Scientist: The target is the UBX domain of Caenorhabditis elegans UBX domain-containing protein 2.

Target sequence: MNEPTTNIQIRLPNNQRLVGIFNHSHTLEAVRTFICTARPDMIYAPFQMMAAYPPKPFEDESQTLKDANVLNSVVAVK

Starting minibinder: SNQIVKEIFEDDDGGELAVFEKSMDKDTGEIKYKITLYDDGKEIEVKEFDKDDPEFKKAFEEAKKELEKRGVKDVQINLPNFTFDLSN

This is the structural model for those sequences.
Amino acid sequence: MNEPTTNIQIRLPNNQRLVGIFNHSHTLEAVRTFICTARPDMIYAPFQMMAAYPPKPFEDESQTLKDANVLNSVVAVK
Amino acid sequence: SNQIVKEIFEDDDGGELAVFEKSMDKDTGEIKYKITLYDDGKEIEVKEFDKDDPEFKKAFEEAKKELEKRGVKDVQINLPNFTFDLSN
């Protein structure tokens, strides 16, 4: 059974952006893993993922991308 | 739907310098890589590779060096896999 998917844009420091495709049922943890795979130097250097509008940190990264309201949206990295 | 991963590098004005893509055709599972280089907003180089093409590592490294010559810091191009999470 196919799950619905979403495109998420990730804005990194240093004028970089990532785009990835995720299932709606993936969690923010999956996005963090994606970021760390693209940028392995960030595995051990803490960074914060933030909602873009309104700007605020995500406090529960175990929530799904649907519940976090980030479907087809932008995640920023502090 | 096809799956795609992009890593995009921009100048300080938000203009694209390079785009690195990995895509997978959802029907065949075929993976392709694409490198696009820009200069002054114009595409100056577009290269595409199938997953088995021995030239893709060389082409990625050459593009990385070009970005470094242009002053881009911390260039890392790893194009994460996202196909490991099978929906079956």
């Amino acid at each position: 059974m196919n799950e619905p998917t979403t495109n998420i844009q990730i804005r990194l420091p240093n004028n970089q952006r990532l785009v990835g495709i995720f299932n709606h049922s993936h969690t923010l943890e999956a996005v963090r893993t994606f970021i760390c795979t693209a940028r392995p130097d960030m595995i051990y250097a803490p960074f914060q993922m933030m909602a873009a509008y309104p700007p605020k940190p995500f406090e529960d990264e175990s929530q799904t991308l649907k519940d976090a309201n980030v479907l087809n949206s932008v995640v920023a990295v502090k | 739907s096809n799956q795609i991963v992009k890593e995009i590098f921009e100048d300080d004005d938000g203009g694209e310098l390079a785009v690195f893509e990995k895509s997978m055709d959802k029907d065949t599972g075929e993976i392709k890589y694409k490198i696009t280089l820009y200069d002054d907003g114009k595409e100056i180089e577009v290269k595409e590779f199938d997953k088995d093409d021995p030239e893709f590592k060389k082409a990625f490294e050459e593009a990385k060096k070009e970005l470094e010559k242009r002053g881009v810091k911390d260039v890392q191009i790893n194009l994460p896999n996202f196909t490991f999470d099978l929906s079956n």

Every structure and every effect on binding here is a model's prediction, not a measurement.

What happens with Ile8Trp, Asp12Gln, Asn78Tyr and Ser87Ile together in the binder?

Colleague: Ile8, on the binder's first strand, pairs its backbone with target Arg17 and rests against it. In the loops, Asp12 hydrogen-bonds to target Asn15, Asn78 bonds to the backbone of target Ala38, and Ser87 has no stable partner. The variant is less likely to bind, by the model, so the starting design remains the parent.

The binder shifts, and although Trp8 adds contacts with target Gln9 and Val19, the hydrogen bonds from positions 12 and 78 disappear, as does binder Glu16's salt bridge to target Arg17. These losses may outweigh the added bulk.

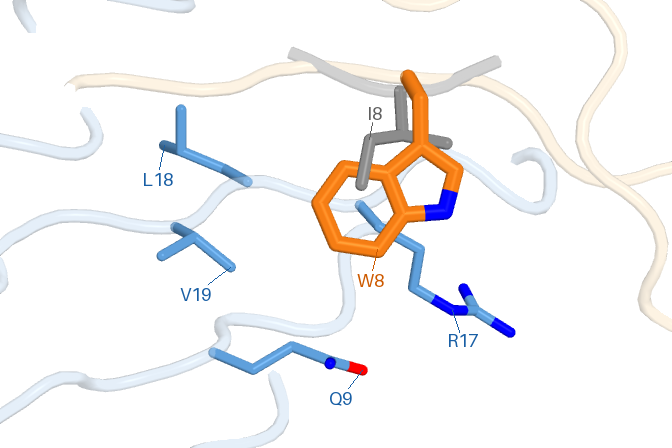
Ile8Trp beside target Gln9, Arg17, Leu18 and Val19, with the old side chain gray, the new one orange and target residues blue. Only one of the repeated predictions is pictured each time, with dashes for its possible hydrogen bonds; the text counts only contacts that most of the models share.

Scientist: What about Glu10Asp?

Colleague: Glu10, on the first strand, makes a backbone hydrogen bond with target Asn15 and a salt bridge with target Arg17. The modelled interaction gets stronger, and this becomes the parent. Asp10 keeps both links but lies against Asn15 instead of Arg17. The shorter side chain probably fits the same charge more neatly.

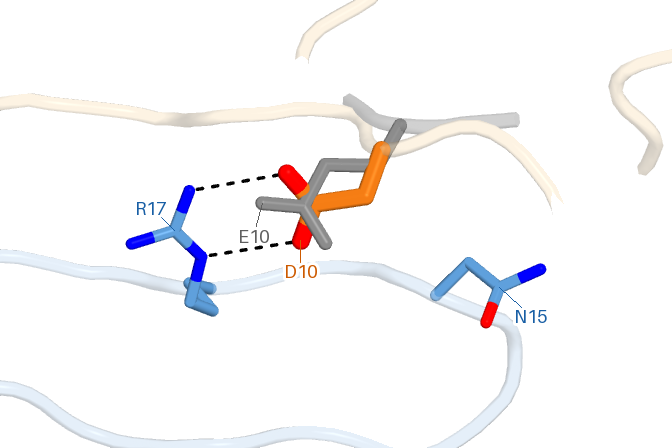
Glu10Asp with target Asn15 and Arg17.

Scientist: And Gln3Ile, Ile4Phe, Lys6Phe and Ser87Tyr?

Colleague: On the first strand, Gln3 grazes target Ile21, Ile4 rests on it, and Lys6 pairs its backbone with target Val19. Ser87 has no lasting contact. This variant is slightly less likely to bind, by the model, and is dropped.

Tyr87 reaches target His26, Glu29 and Ala30, and the strand keeps its partners, while target Arg39 trades a salt bridge with binder Asp74 for one with binder Glu7. No single mutation can be blamed.

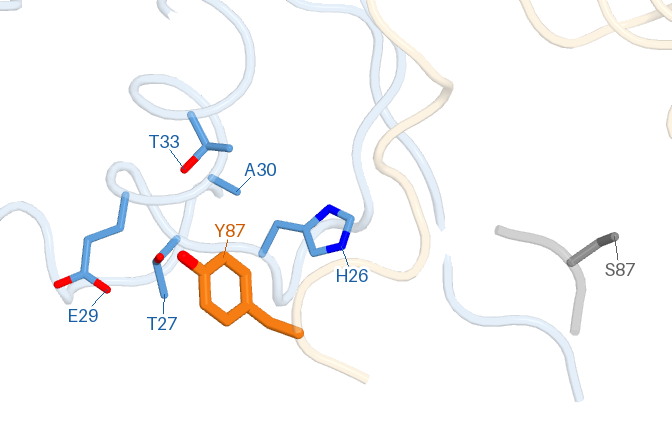
Ser87Tyr near target His26, Glu29 and Ala30, with the old binder laid onto the new pose.

Scientist: What does Asn78Ser do?

Colleague: This loop asparagine sits against target Ala38 and hydrogen-bonds to its backbone. The modelled interaction weakens, so Asn78 stays. Serine bonds to the backbones of target Thr37 and Ala38 but loses the packing, suggesting that hydrogen bonds alone do not replace asparagine's fit.

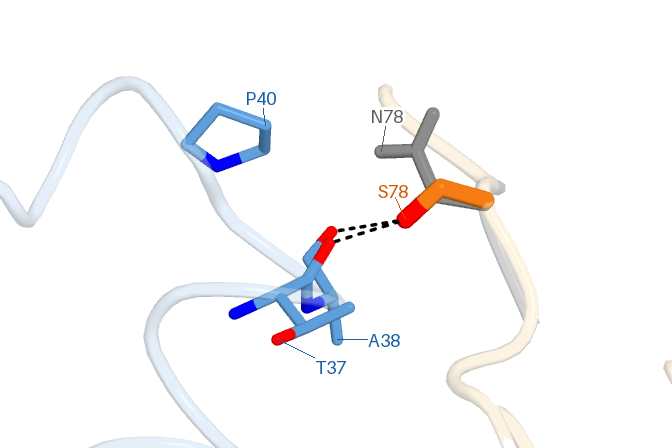
Asn78Ser with target Thr37, Ala38 and Pro40.

Scientist: How about Pro80Leu with Leu86Tyr?

Colleague: Both are loop positions. Pro80 lies on target Phe34, Thr37 and Ala38, while Leu86 brushes target Phe22 and His26. By the model, the variant is more likely to bind, and both mutations carry forward. Neither new side chain holds a steady contact with the target, so the contacts do not explain the gain.

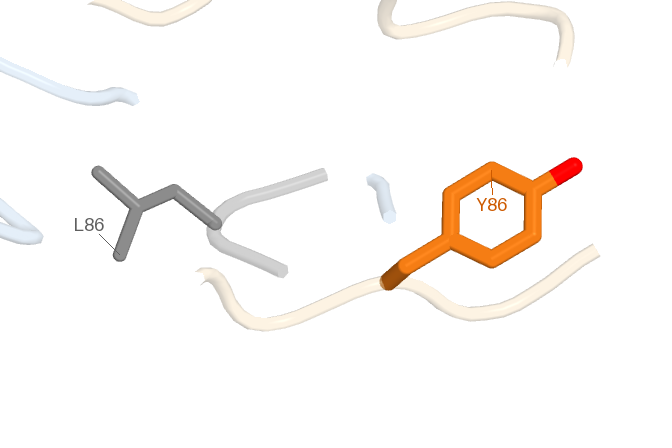
Leu86Tyr, with the old binder laid onto the new pose and no target residue close enough to draw.

Scientist: And Val46Ser?

Colleague: Val46, on the binder's fourth strand, does not engage the target. The modelled interaction is about the same, and the parent stands. Serine makes no stable contact either, which probably explains the indifference.

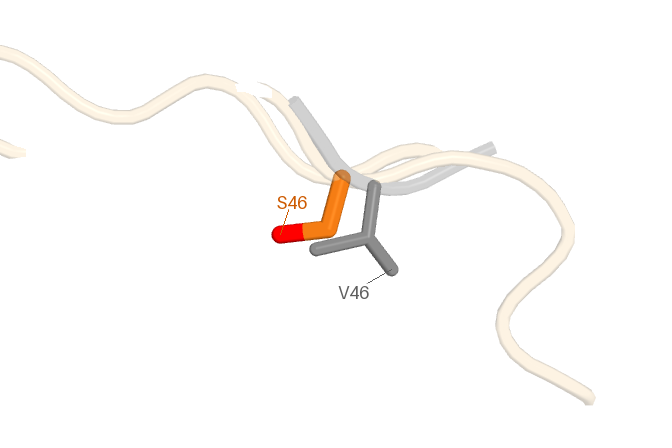
Val46Ser, with no target residue near enough to show.

Scientist: What happens with Gln76Asp?

Colleague: Gln76, in a loop, lies along target Arg39 and hydrogen-bonds to target Asp41. The modelled interaction gets much weaker, so glutamine is kept. Asp76 only skims target Ala38 and Arg39, and the hydrogen bond is gone. It may be too short to reach these partners properly.

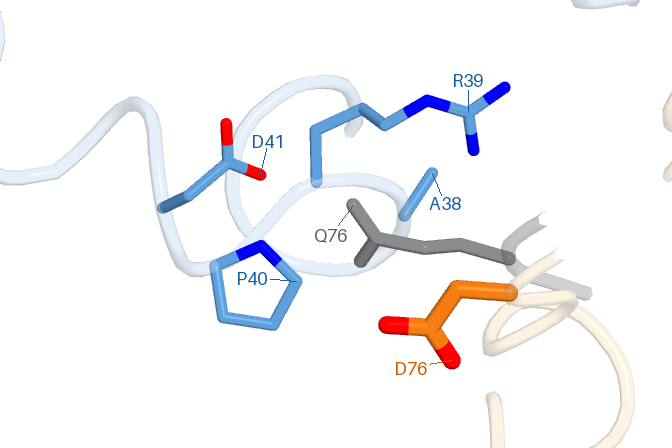
Gln76Asp with target Ala38, Arg39, Pro40 and Asp41.

Scientist: What about Glu55Asp?

Colleague: Glu55 is on the binder's first helix, with no regular target partner. The variant is about as likely to bind, by the model, and is not adopted. Asp55 also stays off the interface, where shortening an acid presumably matters little.

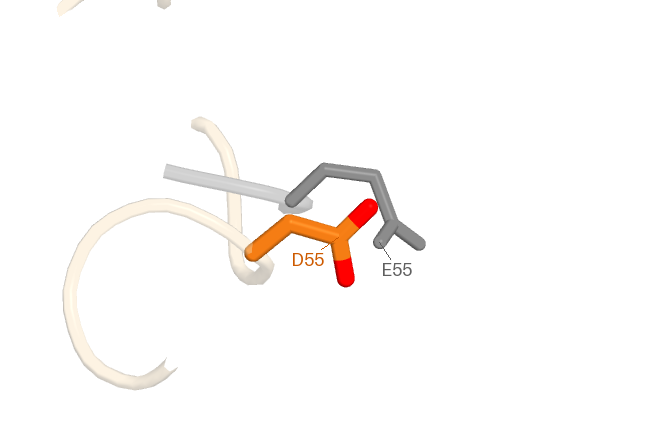
Glu55Asp, with no target residue within drawing distance.

Scientist: And Gln76Glu?

Colleague: This again replaces the glutamine touching target Arg39 and Asp41. The modelled interaction hardly changes, and the parent keeps Gln76. Glutamate forms a salt bridge with Arg39 but puts negative charge near Asp41, and the two effects may cancel. Since it shares aspartate's charge and glutamine's length, reach seems to be what matters here.

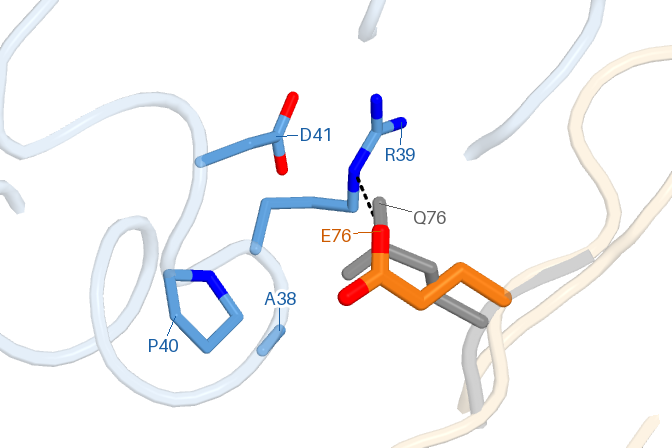
Gln76Glu with target Ala38, Arg39, Pro40 and Asp41.

Scientist: How does Gln76Val with Tyr86Phe fare?

Colleague: Gln76 spans target Arg39 and Asp41, while Tyr86 has no settled contact. This variant is far less likely to bind, by the model, and is set aside. Val76 merely grazes target Gln16 and Ala38, and Phe86 finds no partner. Lost reach at position 76 would fit the earlier variants, although this pair does not isolate it.

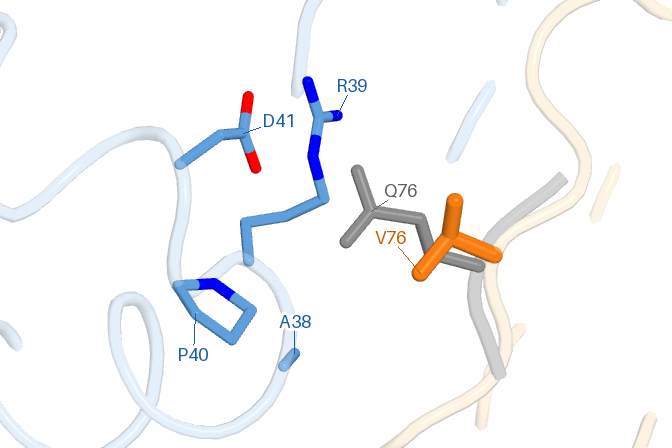
Gln76Val with target Ala38, Arg39, Pro40 and Asp41.

Scientist: What does Asp85Met do?

Colleague: This loop aspartate hydrogen-bonds to target His26 in the starting design, but has no persistent contact in the parent. The modelled interaction gets weaker, so Asp85 remains. Methionine gains no partner, and binder Gln76 exchanges its usual contacts for a backbone hydrogen bond with target Arg39. The cost may therefore be indirect.

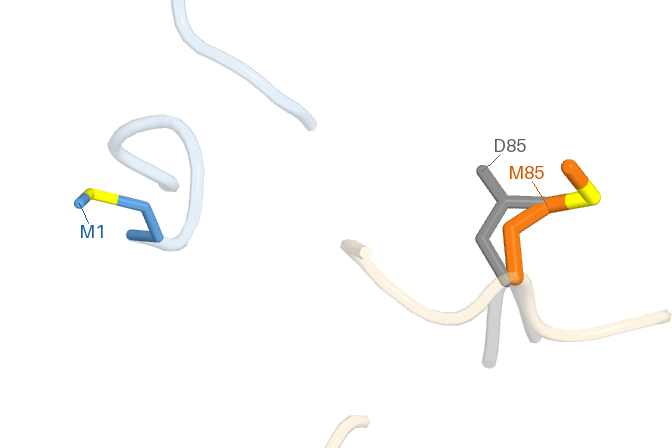
Asp85Met with target Met1.

Scientist: What about Gln3Ile and Lys6Phe as a pair?

Colleague: In this parent, Gln3 rests on target Ile21, and Lys6 lies against target Val19, backbone paired to backbone. The modelled interaction becomes far weaker, and neither mutation is kept.

Phe6 preserves the contacts with Val19, but Ile3 scarcely reaches Ile21, and binder Asp10 stops leaning on target Asn15. Replacing these polar residues may unsettle the strand, though the contacts do not clearly explain so large a drop.

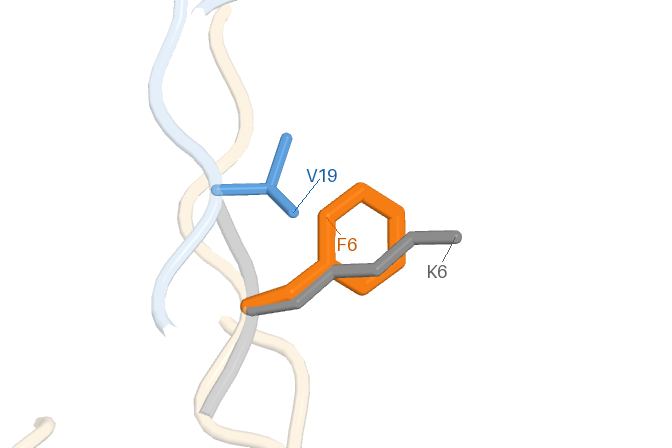
Lys6Phe with target Val19.

Scientist: And Ile4Met, Glu7Phe, Tyr86Phe and Ser87Leu?

Colleague: On the first strand, Ile4 lightly touches target Asn7, Val19, Gly20 and Ile21, and Glu7 lies on target Leu18. Tyr86 and Ser87 lack stable contacts. The variant is more likely to bind, by the model, and becomes the parent.

Met4 settles onto target Val19 and Ile21, and Phe7 onto target Leu18 and Ala38. Phe86 covers Thr33, Phe34 and Thr37 on the target helix. Leu87 meets target Phe22 and His26, adding a backbone hydrogen bond with the latter. Burying more nonpolar surface probably helps, but the credit belongs to the set, especially as Phe86 makes no steady contact when paired with Gln76Val.

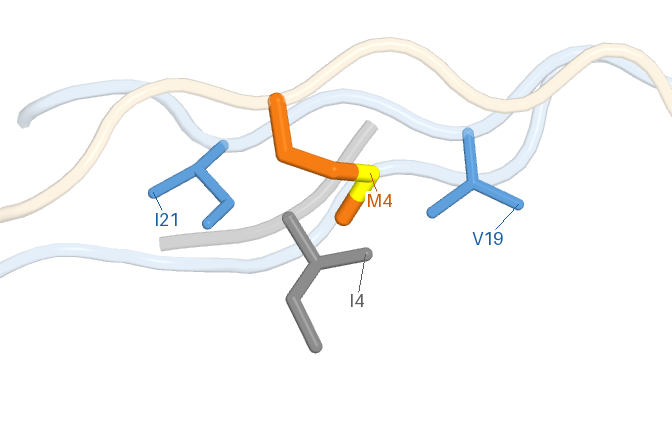
Ile4Met with target Val19 and Ile21.

Scientist: What happens with Asn2Val and Phe86Met?

Colleague: Asn2, on the first strand, brushes target Ile21, and Phe86 covers target Thr33, Phe34 and Thr37. The modelled interaction is essentially unchanged, so the parent stays. Val2 remains marginal. Met86 keeps both threonines, while binder Leu87 picks up target Phe34 and loses its hydrogen bond with target His26. The two neighbors may simply share the surface differently.

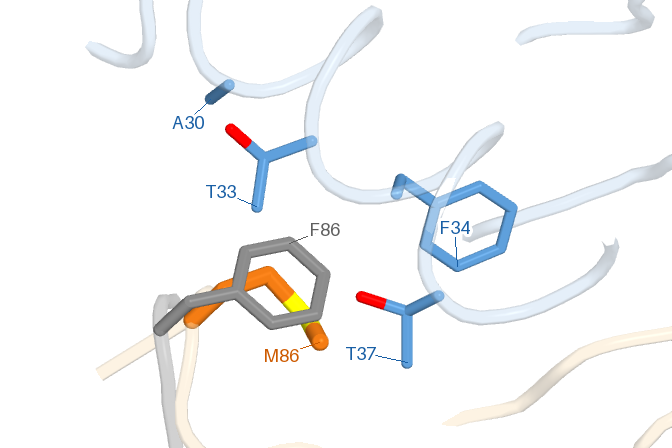
Phe86Met with target Ala30, Thr33, Phe34 and Thr37.

Scientist: Which design is best overall?

Colleague: The current parent, which carries Ile4Met, Glu7Phe, Glu10Asp, Pro80Leu, Leu86Phe and Ser87Leu relative to the start. By the model, it is far more likely to bind than the starting design, and its interface is predicted with confidence.

Final sequence: SNQMVKFIFDDDDGGELAVFEKSMDKDTGEIKYKITLYDDGKEIEVKEFDKDDPEFKKAFEEAKKELEKRGVKDVQINLLNFTFDFLN

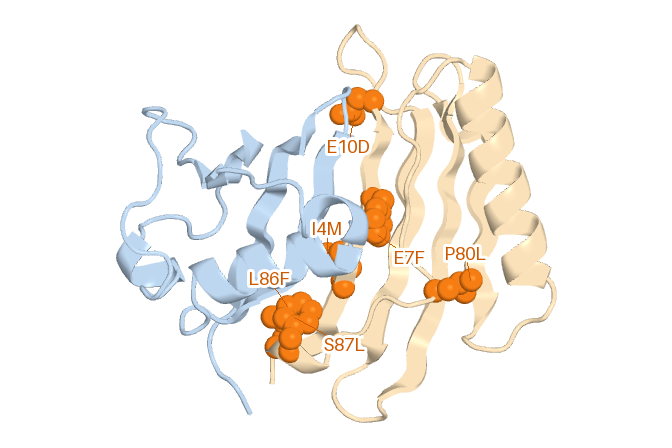
The whole final complex, with the target pale blue, the binder pale orange and side chains that differ from the start as orange spheres.

Scientist: What does this target want from a binder?

Colleague: The predictions favor a strand whose backbone at positions 6, 8 and 10 pairs with target Val19, Arg17 and Asn15. A short acid at 10 is preferred, joining binder Glu16 in salt bridges to Arg17.

They also favor nonpolar side chains as a group: Met4 and Phe7 over the target strand, Phe86 against the helix, and Leu87 on target Phe22 and His26. Binder Val5 and Phe82 help cover target Phe34, and methionine appears tolerated at 86.

Near target Ala38 to Asp41, they favor polar residues of suitable length, with asparagine at 78 and glutamine or glutamate at 76. They disfavor short side chains at 76, serine at 78, methionine at 85, and isoleucine at 3 combined with phenylalanine at 6. Extra bulk also looks unhelpful when it comes at the cost of existing hydrogen bonds and salt bridges.